# Antibody Fv variants against a Corynebacterium Nudix hydrolase domain-containing protein

Target sequence: MSENPTSPSSTADISEIVAIVLRDTHGRVLVIRATSTPEFVLPFGSIDTTIDPARAAQLIAHEAVRAVIDMSKLRRLATYVSSAANGAPETIHAHVYVYEEEISVAHPDKEIAELAWVDPAAPDVEIAPLLKERVFPAL

Starting Fv, with heavy and light chains each numbered sequentially: VH: EVKLVESGGGLVKPGGSLKLSCTASGITVRFNIMSWVRQIPEKRLEWVASIRSLISSLYPDSVKGRFTISRDNVRNILYLQMSSLRSEDTALYYCARLSYRGYWGQGTLVTVSS VL: DIVMTQAAFSNPVTLGTSASISCRSTKSLLNEDGITVLYWYLQKPGQSPQLLIYQASKRASGVPDRFSSSGSGTDFTLRISRVEAEDVGVYYCAQNLNGLWTFGGGTKLEIK

Predicted starting complex, target first:
């Protein structure tokens, strides 16, 4: 992941997203894919100045896969900084949360083309680089 | 530099449909909460839709069920599909990111008239 | 719906003096996370709106420090110190409690 040092302009735009790690009883991590992309990612959503990231993680779990989670069992893993795809100057801040309880059922939202449960040590589907290189190793 | 450019406005009869587009550069639509806001010239601003990745889109009651916000993540385009149009939907429609740095396009005019 | 109320006009001001613009909401704008979700926008003649203030008191990037906002609950004031000619326009307050935006009717700032 390339990080651009703070420039004199310090006007680089920031987009904030929240992602959540959900596990099944075998320790596999839930990943999802939209029809328009080949890679699997964590369930995520965009946030703005009106919502706490941990609360956003709770909403994302419910909206993406209908998982009802207890916020007292969310743990903040880290905030990851990356460059936007397609060469935009935008910086993405991804706030990643881990749910510390297993879930057994996931009902994907209509926007989700495919859902998979993957072993974070040996994923068997195409995983986004941030997830493969940064998030999964930190679990 | 962020740019939002709206298109697709025009004249349409009551009961008709129209799809607006907003081409974004400098920000990534799928990583942001994006909105449509409309304005009758020299009148108040009215928010009409917001899209949030996997979190459900939001609408005011005045357009709920008639308008649908959507996006094309590959082309980085935001859309507003409008149907069952009424004369009170006549306005200049802005594509916007309303918070943080706040970016607005120039607007595209929709006129609903018999 | 949360109604945001503004007077349509401010008193005309002399360049270099201060102006204040009031906004009132029908409901407290403090959300359950302790954030007051009030925003101020300026629409200069012939232009699209631009963000001035978010979260009740934070200036957007590039906004001069002569713009400030105060207030809490349901009553808010945008203050412009040392008013300049380019400050002419319509000032809108807005709220985003739960993502359902509503805007005030706008207050036109005029220079004597």
């Amino acid at each position: 992941m390339s990080e651009n040092p703070t420039s004199p302009s310090s006007t680089a735009d920031i987009s904030e997203i929240v992602a959540i790690v959900l596990r099944d009883t075998h320790g596999r991590v839930l990943v999802i894919r939209a029809t328009s992309t080949p890679e699997f990612v964590l369930p995520f959503g965009s946030i703005d100045t009106t919502i706490d990231p941990a609360r956003a993680a709770q909403l994302i779990a419910h909206e993406a896969v209908r998982a009802v989670i207890d916020m007292s069992k969310l743990r903040r893993l880290a905030t990851y900084v990356s460059s936007a795809a397609n060469g935009a100057p935008e910086t993405i801040h991804a706030h990643v949360y881990v749910y510390e309880e297993e879930i057994s059922v996931a009902h994907p939202d209509k926007e989700i083309a495919e859902l998979a449960w993957v072993d974070p040590a040996a994923p068997d589907v195409e995983i986004a680089p941030l997830l493969k290189e940064r998030v999964f190793p930190a679990l | 530099e962020v740019k939002l450019v709206e298109s697709g406005g025009g004249l349409v009869k009551p009961g008709g449909s129209l799809k607006l587009s907003c081409t974004a550069s400098g920000i990534t639509v799928r990583f942001n909460i994006m909105s449509w806001v409309r304005q009758i010239p020299e009148k108040r601003l009215e928010w009409v839709a917001s899209i949030r990745s996997l979190i459900s889109s939001l609408y005011p009651d005045s357009v709920k069920g008639r308008f649908t916000i959507s996006r094309d993540n590959v082309r980085n385009i935001l859309y507003l599909q409008m149907s069952s149009l009424r004369s009170e939907d006549t306005a200049l429609y802005y594509c916007a990111r309303l918070s943080y740095r706040g970016y607005w396009g120039q607007g595209t005019l929709v006129t609903v008239s018999s | 719906d949360i109604v945001m109320t503004q007077a349509a006009f401010s008193n005309p001001v002399t360049l270099g003096t201060s102006a204040s613009i009031s906004c009132r909401s029908t409901k407290s704008l403090l959300n359950e996370d302790g954030i007051t979700v009030l925003y101020w926008y300026l629409q200069k003649p012939g232009q699209s709106p631009q963000l001035l203030i978010y979260q009740a008191s934070k200036r957007a990037s590039g906004v001069p420090d002569r713009f400030s906002s105060s207030g809490s609950g349901t009553d808010f004031t945008l203050r412009i110190s040392r008013v300049e000619a380019e400050d002419v326009g319509v000032y809108y307050c807005a709220q985003n409690l739960n993502g359902l935006w509503t805007f005030g009717g706008g207050t036109k700032l005029e220079i004597k």

All structures and binding outcomes described here were predicted by computation, not measured.

## 1. Heavy I33N

Heavy Ile33, in CDR-H1, lay against target Ser46, Ile47 and Asp48. With asparagine there, predicted binding was greatly reduced relative to the starting design, which served as the reference. No reliable complex emerged, suggesting that a polar amide could not replace the branched hydrocarbon on this stretch of the target.

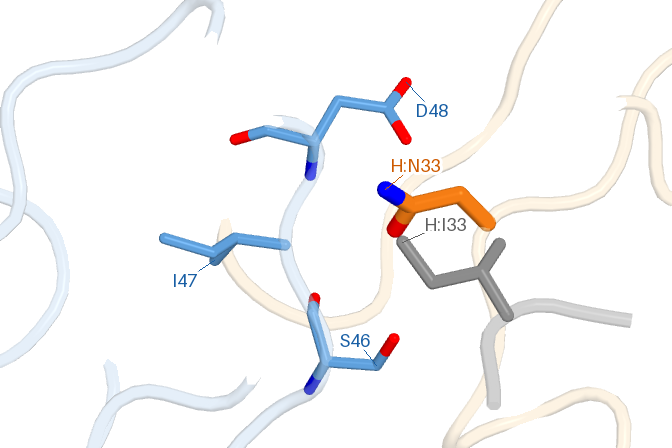
Heavy I33N beside target Ser46, Ile47 and Asp48, with the old side chain gray, the new one orange and target residues blue. Throughout, dashed lines are the polar contacts of just the one model drawn; only those that persist from model to model count as bonds in the text.

## 2. Light D33Y

Light Asp33, in CDR-L1, only grazed target Asp52. Replacing it with tyrosine left predicted binding essentially unchanged. The ring rested on target Ile51 and Asp52, but the added contact brought no clear benefit, and the mutation was not kept.

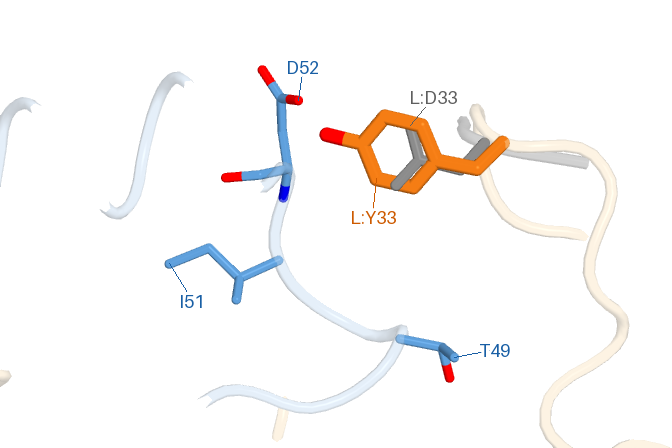
Light D33Y near target Thr49, Ile51 and Asp52, with the old binder overlaid on the new pose.

## 3. Heavy Y100L

Heavy Tyr100, in CDR-H3, was hydrogen-bonded to target Glu16. The leucine variant was about level by the score, so the reference stood. Leucine cannot make that bond and hardly reached Glu16. Either the bond mattered little, or a new one between heavy Ser53 and target Ser46 offset its loss.

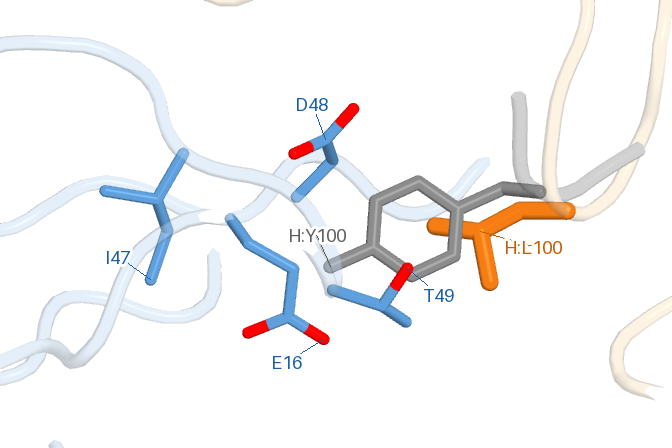
Heavy Y100L with target Glu16, Ile47, Asp48 and Thr49.

## 4. Heavy Y103R

Heavy Tyr103, also in CDR-H3, both leaned on target Asp13 and hydrogen-bonded to it. Arginine gave a predicted loss. Despite its complementary charge, it made no lasting target contact, and heavy Arg97 lost its bond to the backbone of target Ile14. The ring probably positioned a polar group better than a flexible chain could.

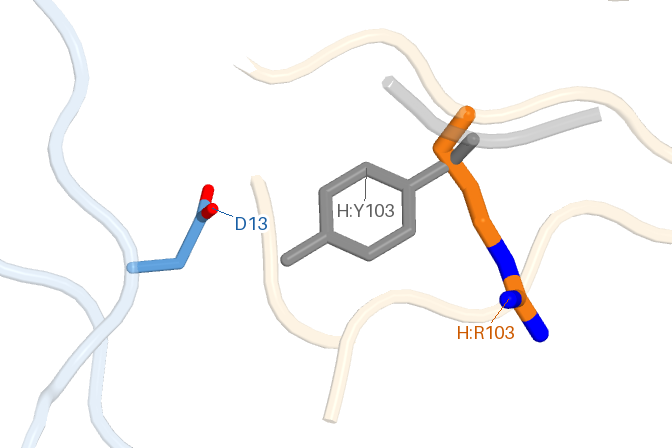
Heavy Y103R beside target Asp13.

## 5. Light E32A and Y39H

In CDR-L1, light Glu32 had no persistent target contact, and light Tyr39 just brushed target Thr49. Predicted binding was about the same with both mutations, and neither was retained. Neither new residue engaged the target, consistent with these positions being peripheral in this pose.

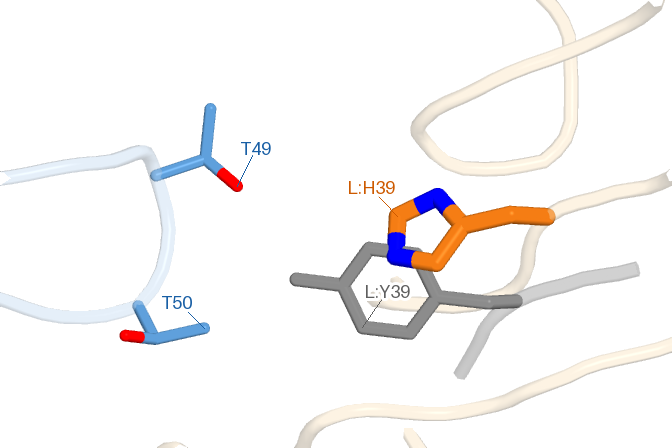
Light Y39H near target Thr49 and Thr50.

## 6. Heavy I33N and S53R

Heavy Ile33 covered target Ser46 to Asp48, while heavy Ser53, in CDR-H2, sat against target Gly45. The double variant was far less likely to bind, by the model, and had no dependable pose. I33N alone had done the same, so the result showed only that Arg53 did not rescue it.

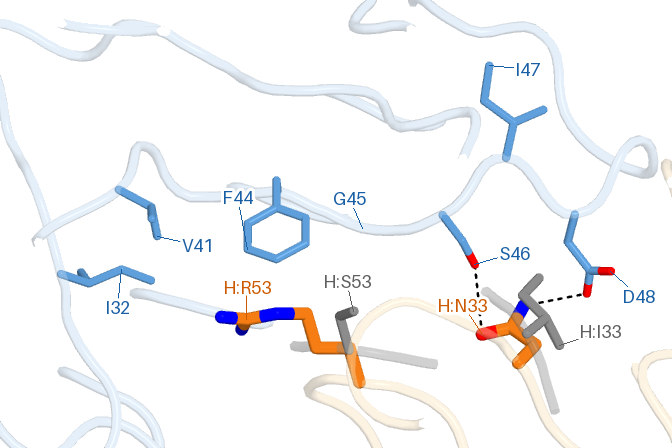
Heavy S53R and I33N around target Phe44, Gly45, Ser46, Ile47 and Asp48.

## 7. Heavy N32T and R52K

Heavy Asn32, in CDR-H1, hydrogen-bonded to target Ser15 and Glu90, and through its backbone to target Ser46. Heavy Arg52, in CDR-H2, made only glancing contact with Ser46. The modelled interface deteriorated. Thr32 kept just the backbone bond, and Lys52 did not engage the target. Threonine may have been too short to bridge Ser15 and Glu90, although the mutations were not tested separately.

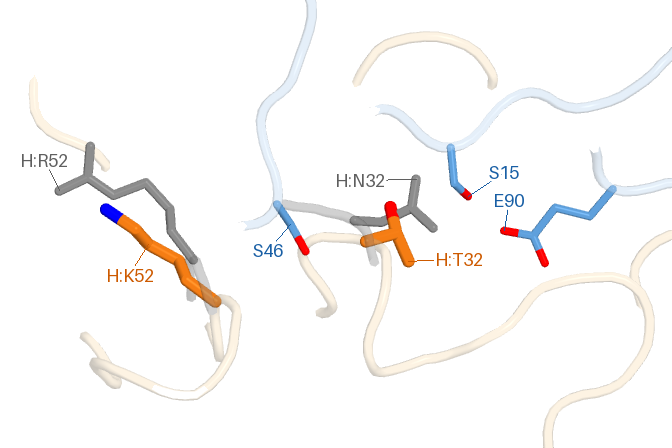
Heavy N32T and R52K with target Ser15, Ser46 and Glu90.

## 8. Heavy I55L and S99R

Heavy Ile55, in CDR-H2, touched Ile60 on a target helix, whereas heavy Ser99, in CDR-H3, had no stable contact. This variant was inferior by the score. Leu55 reached target Leu59 as well as Ile60, and Arg99 lay against target Asp48. However, heavy Arg97 lost its bond to target Ile14, and light Gln55 left target Thr49. Those losses may have outweighed the gains, though neither mutation could be singled out.

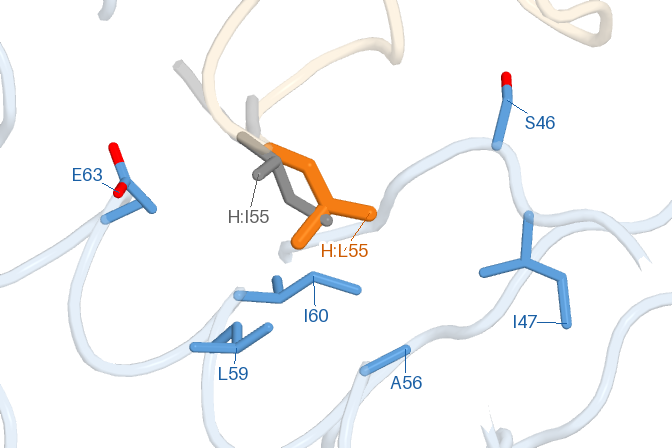
Heavy I55L near target Leu59, Ile60 and Glu63.

## 9. Heavy F31P

Heavy Phe31, in CDR-H1, nestled among target Ile17, Phe44 and Ile92. Proline caused a large predicted loss, and the model could not settle on a pose. The substitution probably emptied this hydrophobic site and may also have distorted the loop carrying heavy Asn32 and Ile33.

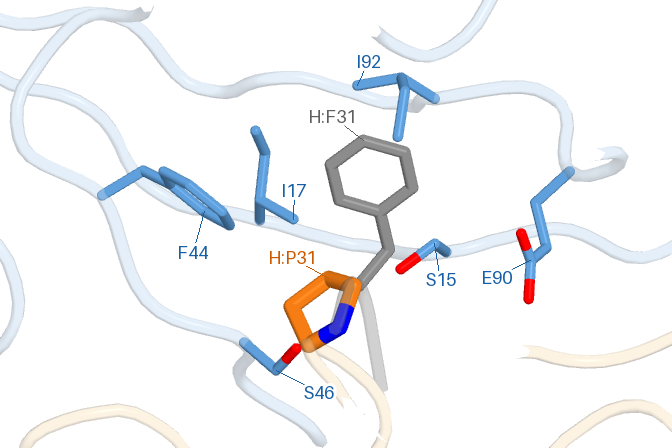
Heavy F31P with target Ile17, Phe44 and Ile92.

## 10. Heavy I33L and S99T

Heavy Ile33 spanned target Ser46, Ile47 and Asp48, and heavy Ser99 made no steady contribution to the contacts. Predicted binding was sharply reduced. Leu33 retained only Asp48, while Thr99 remained unengaged. Together with I33N, this suggested that position 33 needed isoleucine's shape as well as its hydrophobicity, though S99T may have contributed.

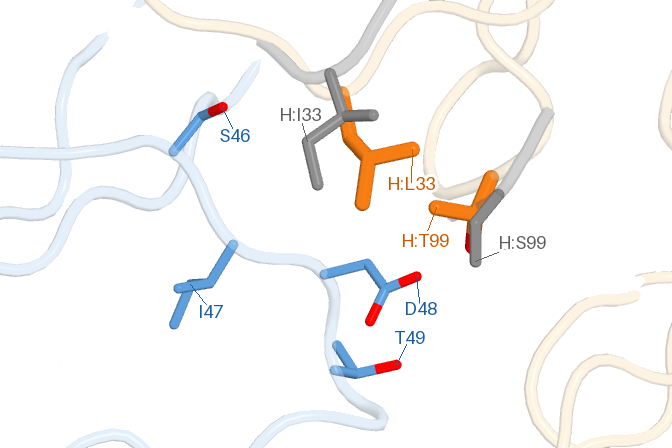
Heavy I33L and S99T beside target Ser46, Ile47, Asp48 and Thr49.

## 11. Heavy R30E and L54M

Heavy Arg30, in CDR-H1, skimmed target Thr37, Phe44 and Ser46, and heavy Leu54, in CDR-H2, rested on target Pro43. The modelled interface improved, and this variant became the reference. Glu30 settled against target Phe44, and Met54 reached target Ile32, Phe44 and Ala64. Light Gln55 also gained a hydrogen bond to target Thr49. Flexible methionine plausibly fitted the hydrophobic patch better, but the credit belonged to the pair.

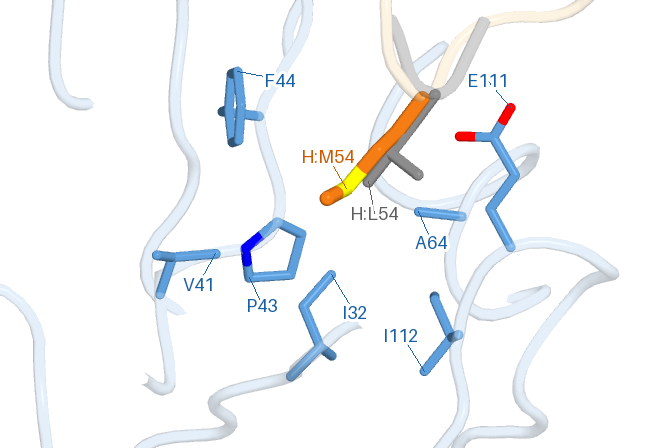
Heavy L54M among target Ile32, Pro43, Phe44 and Ala64.

## 12. Heavy I27N and M54V

Heavy Ile27, in CDR-H1, had marginal contact with target Glu90, while heavy Met54 lay against target Ile32, Phe44 and Ala64. The variant was far inferior to the new reference by the score, and no trustworthy pose was found. Valine may have been too short for the patch, or asparagine may have unsettled CDR-H1; the effects could not be separated.

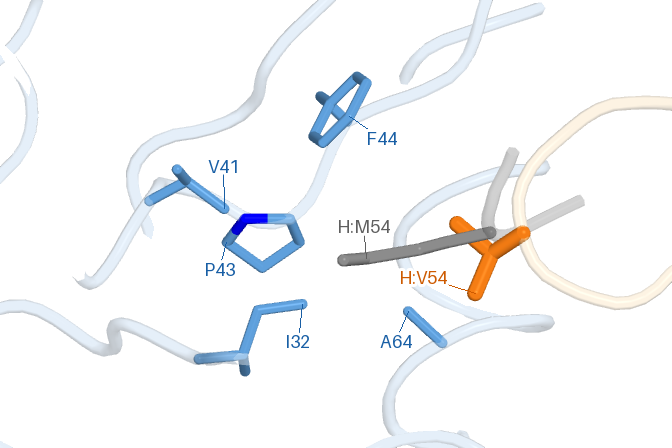
Heavy M54V with target Ile32, Phe44 and Ala64.

## 13. Light D33R

In the reference, light Asp33 hydrogen-bonded to the backbone of target Asp52, which brought like charges close together. Arginine improved predicted binding and was carried forward. It bonded to the backbone of target Thr49 and Ile51 and lay along Ile51 and Asp52. Since uncharged tyrosine had not helped earlier, the gain probably owed something to these bonds or the positive charge, beyond simple removal of the acid.

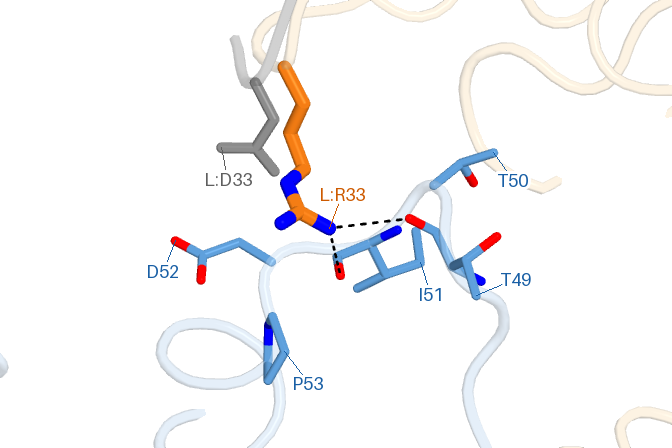
Light D33R beside target Thr49, Ile51 and Asp52.

## 14. Light R33Y

Light Arg33 held the target loop through the backbone of Thr49 and Ile51, also touching Asp52. With tyrosine, the design was less likely to bind, by the model, so arginine stayed. The ring contacted target Asp52 and Arg55 but made none of the backbone bonds, supporting the idea that this loop favored a long, positive hydrogen-bond donor.

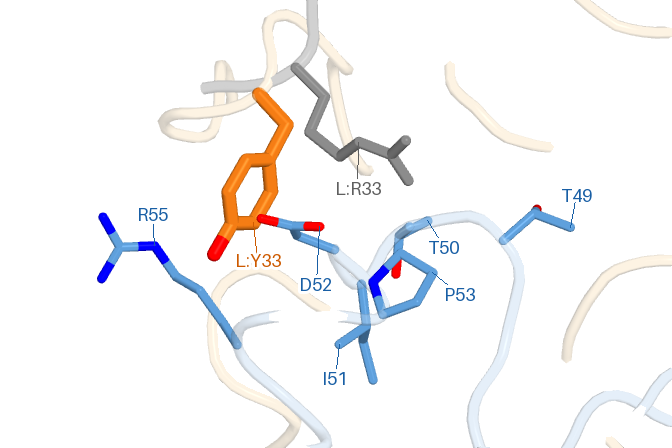
Light R33Y near target Thr49, Ile51, Asp52 and Arg55.

## 15. Heavy I55F

Heavy Ile55 sat against target Gly45 and Ile60. Phenylalanine produced a predicted gain and joined the reference. Its ring covered target Ile60, Glu63, Ala64 and Asp109. Heavy Arg52 gained a salt bridge to Glu63, and heavy Phe31 a backbone bond to target Ser46, while heavy Met54 moved from target Pro43 and Phe44 to Ala34. The larger side chain probably filled the space beside the helix better and helped seat its neighbors.

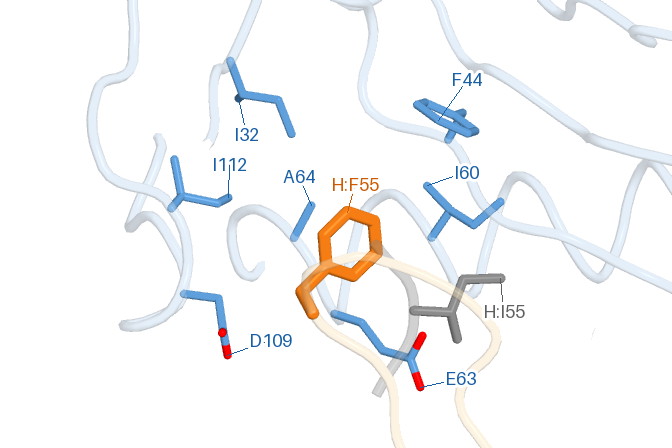
Heavy I55F with target Ile60, Glu63, Ala64 and Asp109, with the old binder overlaid on the new pose.

## 16. Heavy R52D

Heavy Arg52 formed a salt bridge with target Glu63 and a main-chain hydrogen bond with target Ser46. With aspartate, the modelled interface deteriorated severely, and the mutation was dropped. Asp52 of the heavy chain scarcely contacted Ser46, and heavy Phe31, Asn32 and Ile33 all lost their hold on that residue. Reversing the charge near Glu63 probably disturbed the center of the interface.

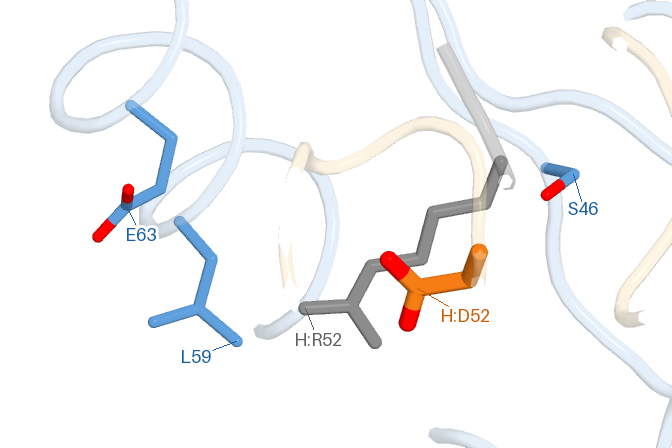
Heavy R52D near target Ser46, Leu59 and Glu63.

## Final design and target preferences

Variant 15 was the best overall, combining heavy R30E, L54M and I55F with light D33R. It was far superior to the start by the score, with a confidently predicted interface.

Final sequence: VH: EVKLVESGGGLVKPGGSLKLSCTASGITVEFNIMSWVRQIPEKRLEWVASIRSMFSSLYPDSVKGRFTISRDNVRNILYLQMSSLRSEDTALYYCARLSYRGYWGQGTLVTVSS VL: DIVMTQAAFSNPVTLGTSASISCRSTKSLLNERGITVLYWYLQKPGQSPQLLIYQASKRASGVPDRFSSSGSGTDFTLRISRVEAEDVGVYYCAQNLNGLWTFGGGTKLEIK

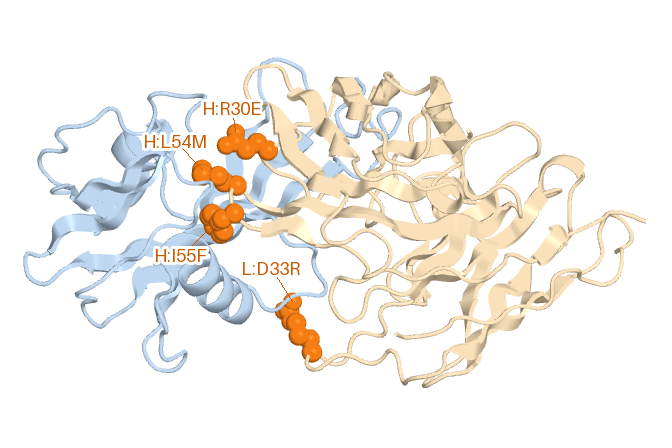
The final complex, with the target pale blue, the binder pale orange and side chains differing from the start as orange spheres.

The predictions favored a CDR-H1 core of heavy Phe31 against target Ile17, Phe44 and Ile92, heavy Asn32 bridging target Ser15 and Glu90, and heavy Ile33 on target Ser46 and Ile47. In CDR-H2, they favored positive heavy Arg52 facing target Glu63 and aromatic heavy Phe55 over that helix. Flexible heavy Met54 ended against target Ala34, Glu111 and Ile112, and was supported only together with heavy Glu30.

At the edges, the model preferred heavy Tyr103 on target Asp13, alongside the salt bridge from heavy Arg97, and light Arg33 bonding to the target backbone at Thr49 and Ile51. Heavy 100 and light 32 and 39 tolerated the substitutions tried in the starting design.

The predictions argued against proline at heavy 31, asparagine at heavy 33, arginine at heavy 103 and acids at heavy 52 or light 33. Paired mutations also cast doubt on heavy Thr32, Leu33 and Val54. Extra contact or complementary charge alone did not ensure a predicted gain.